The target was a J domain-containing protein.

Target sequence: MHAKPPITMITDDSAYEILQVDKTASSEEILEKYEQLKSAYKKVRADTEDLRTKLAYQLKQIELDDAYLYLKKYQKL

Starting nanobody sequence: QVQLQESGGGLVQAGGSLRLSCTTSGFTYRRSLSSWFRQAPGEEREFVGAILSNSNISDYADSVKGRFTISRDNAKNTFYLQMNSLKTEDTAVYYCARLFVLGVDRDFDVWGQGTQVTVSS

A model of the two together, with the target as the first chain:
């Protein structure tokens, strides 16, 4: 676990954008959206035959996890 | 604006090796999928392989597995295609591409201009 400040590209604005939630969203709403997106990305990776798409969605999952971790750690989820 | 530039293309004998480079300039984004494609005359563009920007997760088309390796040097904003055991069928224009991930609906793809690789028998 890293206690470092967020990377420049992962900020309040970018974390909410990655999770597709409004800055006024409750912690429950943020968790629900996170799980929804996580499940959707997993389904794309499982369903596709295209290697580039599979790798791209692995990257998207990493970004989603980073955004959620940022909000959980720095925004009192 | 983000721009990509390939280098390292040229003429090489079958069985030889060549390393291509792809350098990124412009604004920096944290996460991307760094890919190589190729296109021979009269053919569709073919995916060669890709690597994630912040991990060693990579994979390759079956036609090049075991012969081609993608690597990166994040300090130089550069990723590479090492091509070994080259065959005449590897002759193509090679393109680098990066898919930048900013969110589900905010991804954008950037392409280089291409570099010619010619493998002579």
């Amino acid at each position: 676990m890293h206690a470092k400040p967020p990377i420049t590209m992962i900020t309040d604005d970018s974390a909410y954008e990655i999770l597709q939630v409004d800055k006024t969203a409750s912690s429950e709403e943020i968790l629900e959206k996170y799980e929804q997106l996580k499940s959707a990305y997993k389904k794309v990776r499982a369903d596709t035959e295209d290697l580039r798409t599979k790798l791209a969605y692995q990257l998207k999952q990493i970004e989603l996890d980073d955004a959620y971790l940022y909000l959980k750690k720095y925004q009192k989820l | 604006q983000v721009q990509l530039q390939e280098s390292g293309g040229g003429l090489v004998q079958a069985g030889g090796s060549l390393r291509l480079s792809c350098t990124t300039s412009g604004f920096t984004y944290r996460r991307s999928l760094s890919s190589w494609f190729r296109q021979a005359p009269g053919e569709e563009r073919e995916f060669v392989g890709a690597i994630l920007s912040n991990s060693n997760i990579s994979d390759y088309a079956d036609s090049v597995k075991g012969r081609f390796t993608i690597s990166r040097d994040n300090a130089k904003n550069t990723f590479y295609l090492q091509m070994n055991s080259l065959k005449t069928e590897d002759t193509a224009v090679y393109y680098c591409a990066r898919l930048f991930v900013l969110g589900v609906d905010r991804d954008f793809d950037v392409w280089g201009q291409g570099t010619q690789v010619t493998v002579s028998s």

All structures and effects on binding were predicted by computer, and none was measured.

The predicted consequence of F27E+V104P for complex formation was a gain. In CDR3, V104 had rested against target Q20, whereas proline also reached target I18 and L37 and formed a backbone hydrogen bond to target K60. Position 27 in CDR1 made no stable contact with either side chain. A stiffer, better-seated CDR3 is a plausible explanation, although the mutations were not tested separately. This mutant became the template, the design on which further mutations were made.

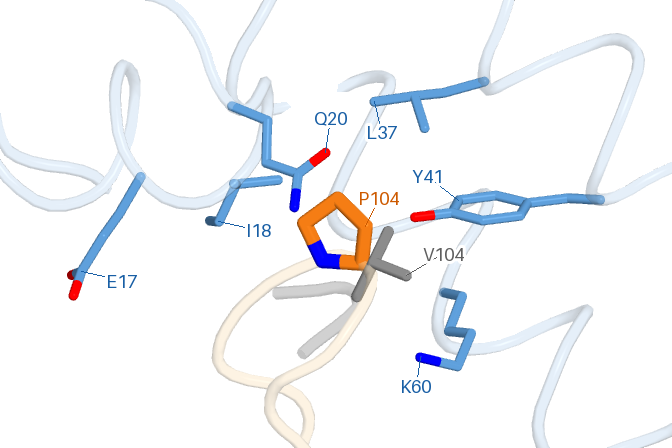
V104P, with the old side chain in gray, the new one in orange, and target E17, I18, Q20, L37, Y41 and K60 in blue. In every panel, a dashed line is a polar contact in that particular model; the description keeps to bonds found in a majority of the models.

With R30G+A50R, predicted binding weakened sharply, and no reliable binding pose emerged. In the template, R30 of CDR1 lay against target T8, and A50 of CDR2 grazed target L55. Glycine removed a contacting side chain, while arginine may have forced bulk and charge against a nonpolar surface. The template was kept.

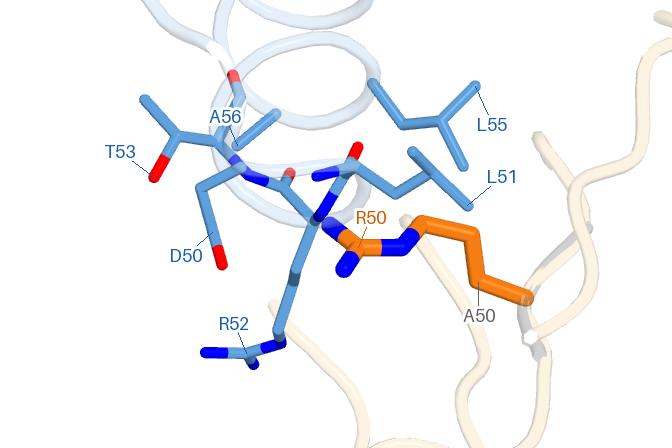
A50R overlaid on the template pose, near target L51, R52, L55 and A56.

The main finding for R31G+L33K was that it greatly weakened the modelled interaction. Both CDR1 residues had engaged the target helix: R31 lay along L59 and I62 and formed salt bridges with E63 and D66, while L33 covered target L55 and A56. The mutant could not be placed with confidence, perhaps because of the lost arginine contacts or the cost of burying a lysine. Neither mutation was retained.

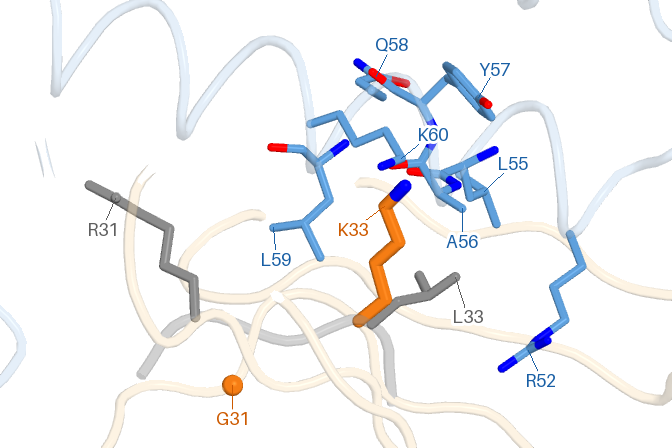
R31G+L33K overlaid on the template pose, near target L55, A56, Q58 and L59.

For L33H+S35P, the computed result was a large loss of binding, and the template stood. Histidine put a polar ring where L33 had met target L55 and A56. Proline, replacing a CDR1 serine at the edge of target R52, may have distorted the local backbone. No dependable pose was available to distinguish these possibilities.

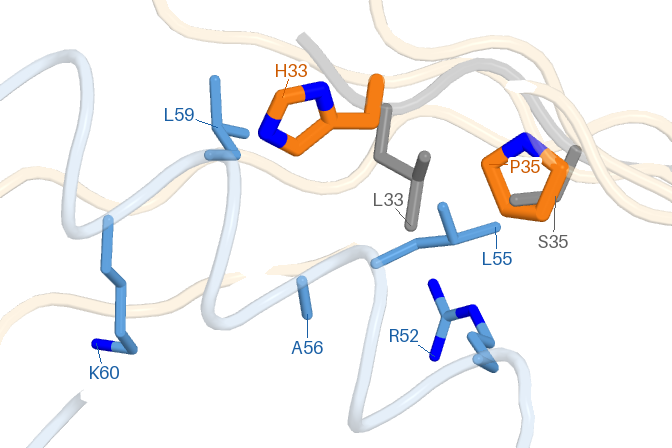
L33H+S35P overlaid on the template pose, near target R52, L55, A56 and L59.

With I57H+D59Y, predicted binding weakened. In CDR2, histidine gave up the packing of I57 against target Q58, and tyrosine met target L55 where D59 had met target L51. The new aromatic contact apparently did not make up for what was lost, and the mutant was set aside.

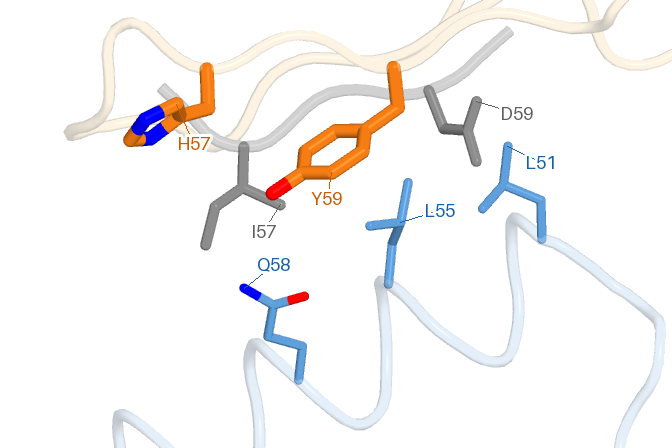
I57H+D59Y with target L51, L55 and Q58.

The notable effect of V101W+P104L was a weaker modelled interaction, accompanied by a different pose. In CDR3, tryptophan lay against target A56 and K60, whereas valine had met target L59 and K60. Leucine kept none of the proline's contacts with target I18, Q20, L37 and K60. Added bulk or a more flexible backbone could have unseated the loop. The template was unchanged.

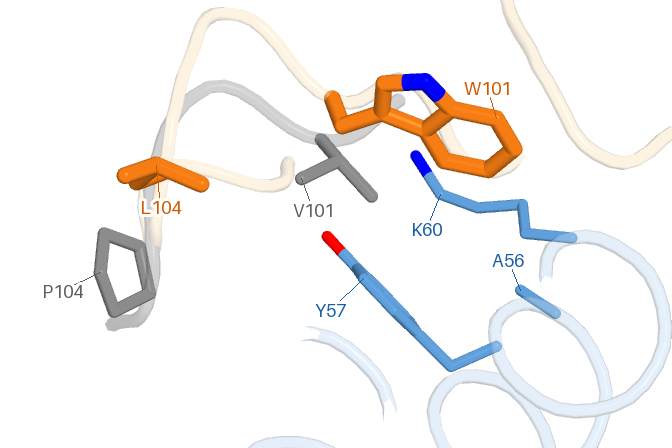
V101W+P104L with target A56, Y57 and K60, the template overlaid on the mutant's pose.

The predicted consequence of Y29I+S32R was a large loss, with no credible complex, and the mutant was dropped. These CDR1 positions had made only glancing contacts, Y29 with target I7 and S32 with target L59. Such contacts did not explain the size of the effect, although arginine may have been too large for the serine's site.

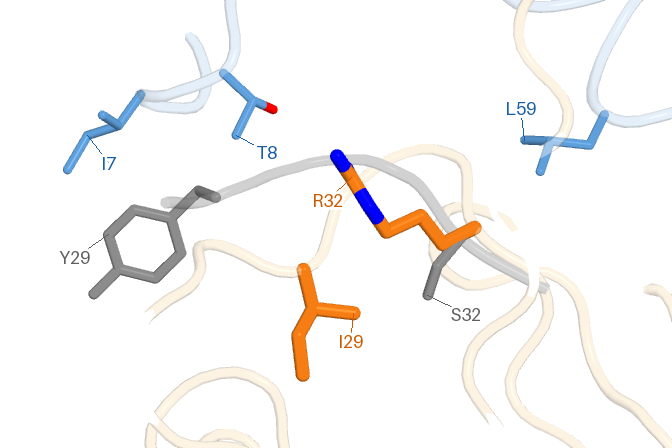
Y29I+S32R overlaid on the template pose, near target I7, T8 and L59.

With V101Y+L102I, computed binding declined. Tyrosine preserved the packing on target L59 and K60 and extended it to E63, but isoleucine lost the light contact of L102 with target E17 and I18. Nearby, binder P104 lost its packing on target L37 and its backbone hydrogen bond to target K60, suggesting that a larger ring or altered branching had disturbed CDR3. The template was retained.

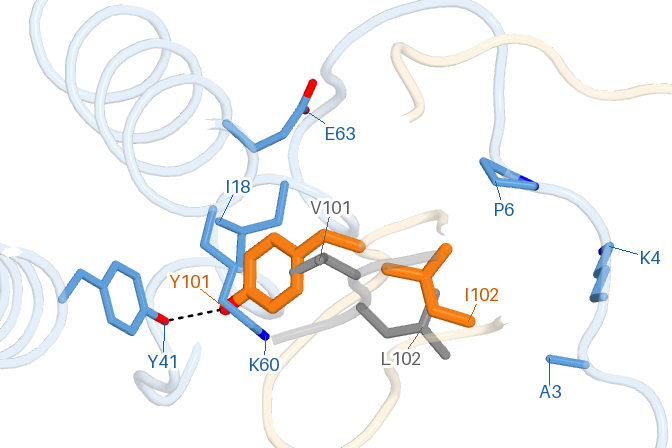
V101Y+L102I with target P6, I18, Y41, K60 and E63.

The main finding for E27F+R31Q was that it greatly strengthened the predicted interaction. In CDR1, the restored F27 brushed target A3 and P5. Q31 gave up the arginine's salt bridges with target E63 and D66, but still lay against E63 and hydrogen-bonded to the backbone of target I7. In CDR2, N54 gained a hydrogen bond to the backbone of target L59 and packing on target I62. The smaller, neutral glutamine may have let both loops settle more favorably, though its effect was not separated from that of F27. This mutant became the template.

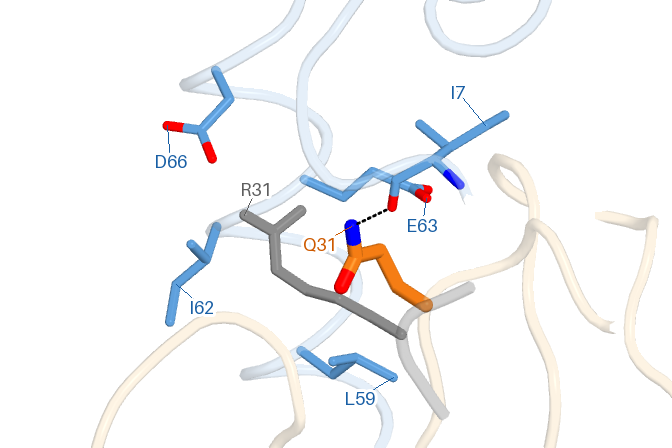
R31Q with target I7, L59, I62, E63 and D66.

For N54T, the computed result was a large loss of binding. Threonine only skimmed target I7, losing both the hydrogen bond to the target L59 backbone and the packing on target L59 and I62. Binder L52 also lost contact with target Q58. The shorter, branched side chain probably could not match the reach of the asparagine amide, and N54 was kept.

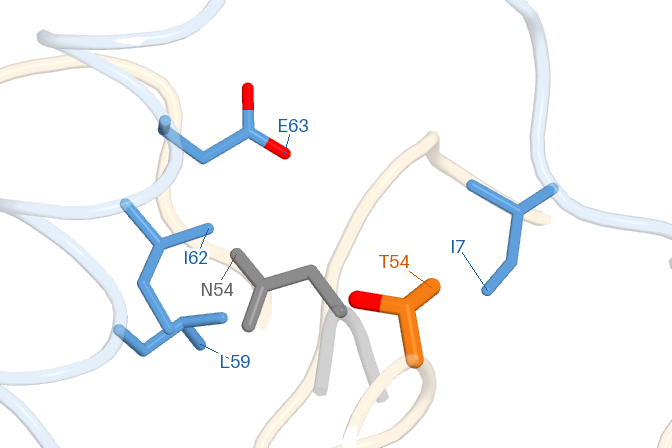
N54T with target I7, L59, I62 and E63.

With T28I+L33Q, predicted binding fell steeply, and the template stayed in place. In CDR1, T28 had been marginally in contact with target P6, whereas L33 sat on target L55 and A56. Like the mutants carrying lysine or histidine at position 33, this one yielded no reliable pose. The pattern suggested a need for a nonpolar side chain there, although each of those mutants carried a second mutation.

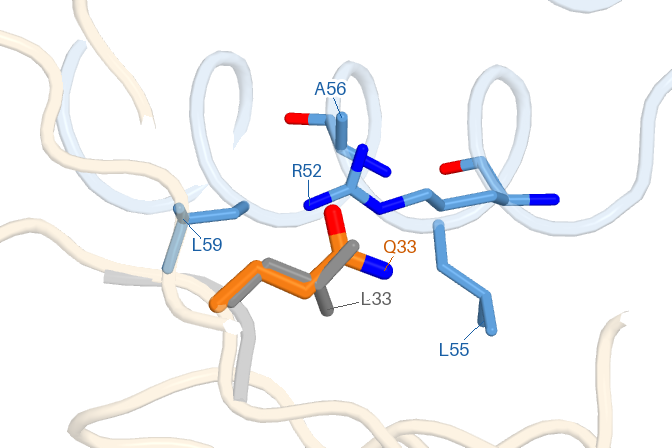
L33Q overlaid on the template pose, near target R52, L55, A56 and L59.

The notable effect of L102R was a stronger modelled interaction. This CDR3 leucine had lain against target E17 and I18. Arginine lost the I18 contact but kept the packing on E17 and added a salt bridge to it. A long, positively charged side chain apparently suited this acidic site better than a purely hydrophobic one, and the mutant became the template.

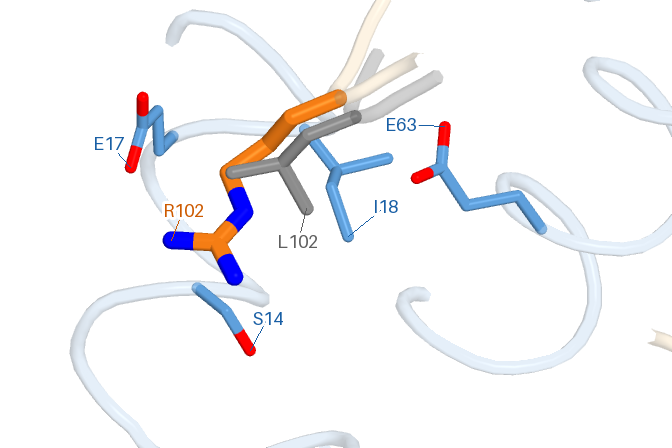
L102R with target S14, E17, I18 and E63.

The predicted consequence of S35W+A50Y for complex formation was a loss. Tryptophan in CDR1 reached target L51, R52 and L55, and tyrosine in CDR2 met target L55. However, the pose shifted: binder L33 left target A56, and framework F37 and F47 left target R52. The large rings seem to have displaced useful packing, which new polar contacts from binder R30 and Q31 to target D66 did not offset. Neither mutation was carried forward.

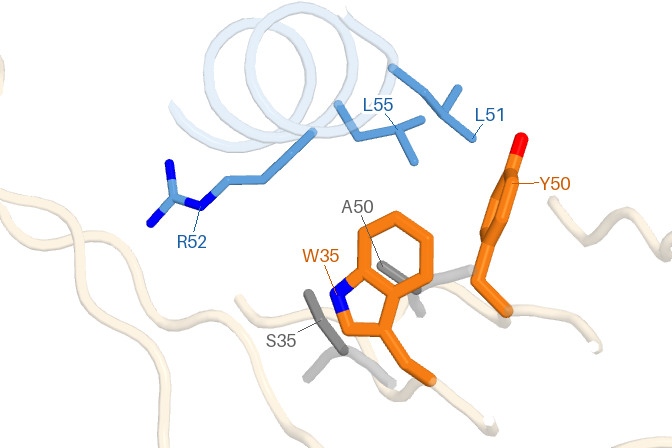
S35W+A50Y with target L51, R52 and L55.

With L52R, computed binding weakened markedly. The CDR2 leucine had spanned target L55, Q58 and L59, whereas arginine retained only Q58, and binder N54 lost its hydrogen bond to target L59 and its packing on target I62. Binder R102 gained a salt bridge with target E63, but this apparently could not compensate for placing a charge at a hydrophobic patch. L52 was kept.

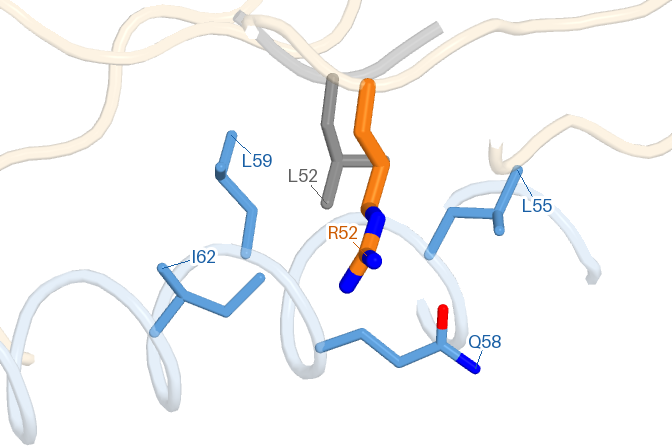
L52R with target L55, Q58, L59 and I62.

The main finding for S32I+L99M was that it severely weakened the predicted interaction, leaving no trustworthy pose. S32 in CDR1 had only grazed target L59, and L99 in CDR3 had lightly touched target R52, A56 and L59, so the contacts offered no clear explanation. Together with Y29I+S32R, the result was consistent with limited room at position 32. The mutant was set aside.

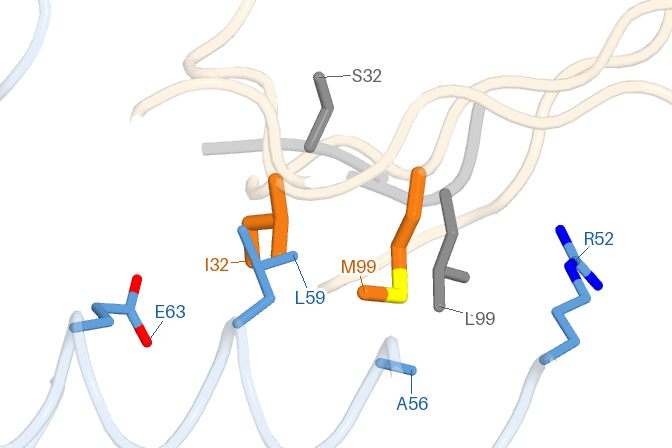
S32I+L99M overlaid on the template pose, near target R52, A56, L59 and E63.

For S53T+S55P, the computed result was a loss of binding, and the template was kept. These CDR2 serines had faintly contacted target L59 and I62, respectively, and neither replacement made a stable contact. Between them, N54 lost its hydrogen bond to target L59 and its packing on target I62, possibly because the loop changed shape. Contacts gained elsewhere, including a salt bridge from binder R102 to target E63, did not appear to compensate.

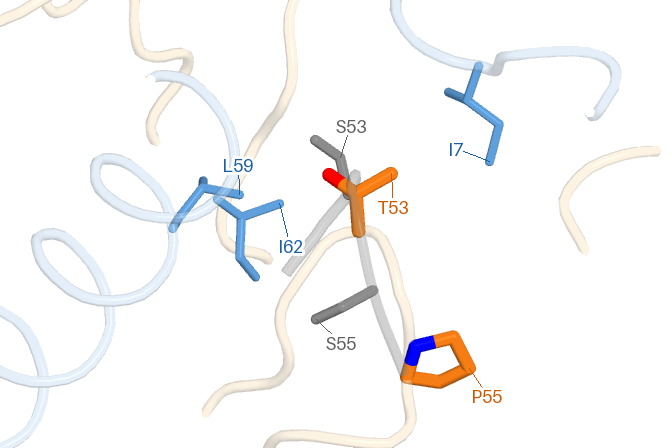
S53T+S55P with target I7, L59 and I62.

The best design of the series carried R31Q+L102R+V104P relative to the starting nanobody. It was predicted to bind far better than the start, and its interface was modelled with confidence.

Final nanobody sequence: QVQLQESGGGLVQAGGSLRLSCTTSGFTYRQSLSSWFRQAPGEEREFVGAILSNSNISDYADSVKGRFTISRDNAKNTFYLQMNSLKTEDTAVYYCARLFVRGPDRDFDVWGQGTQVTVSS

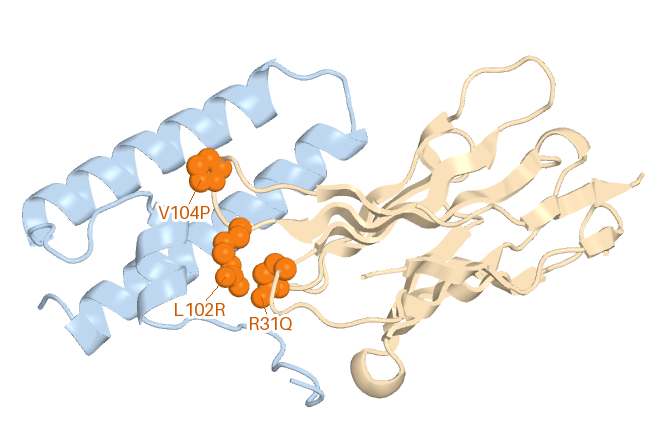
The final complex, with the target in pale blue, the nanobody in pale orange, and the side chains of R31Q+L102R+V104P as orange spheres.

Overall, the predictions favored nonpolar coverage of the target helix around L51, L55, A56 and L59, supplied by binder L33, F47 and L52, with binder F37 and D109 engaging target R52. They favored asparagine at position 54, whose amide reached the target L59 backbone, and glutamine at position 31 in combination with F27. In CDR3, the preferred arrangement had a compact V101 on target L59 and K60, and P104 against target Q20, L37 and Y41, with backbone hydrogen bonds from G103 and P104 to target K60. Complementary charges completed the interface, pairing binder R102 and R106 with target E17 and binder D107 with target K60.

The predictions disfavored arginine at binder position 52 and threonine at 54, each tested alone. Paired mutations argued less directly against polar residues at 33, bulkier residues at 32, 35, 50 and 101, and changes to the serines flanking N54. Larger side chains that added contacts were not favored when the existing packing or hydrogen bonds were lost in exchange.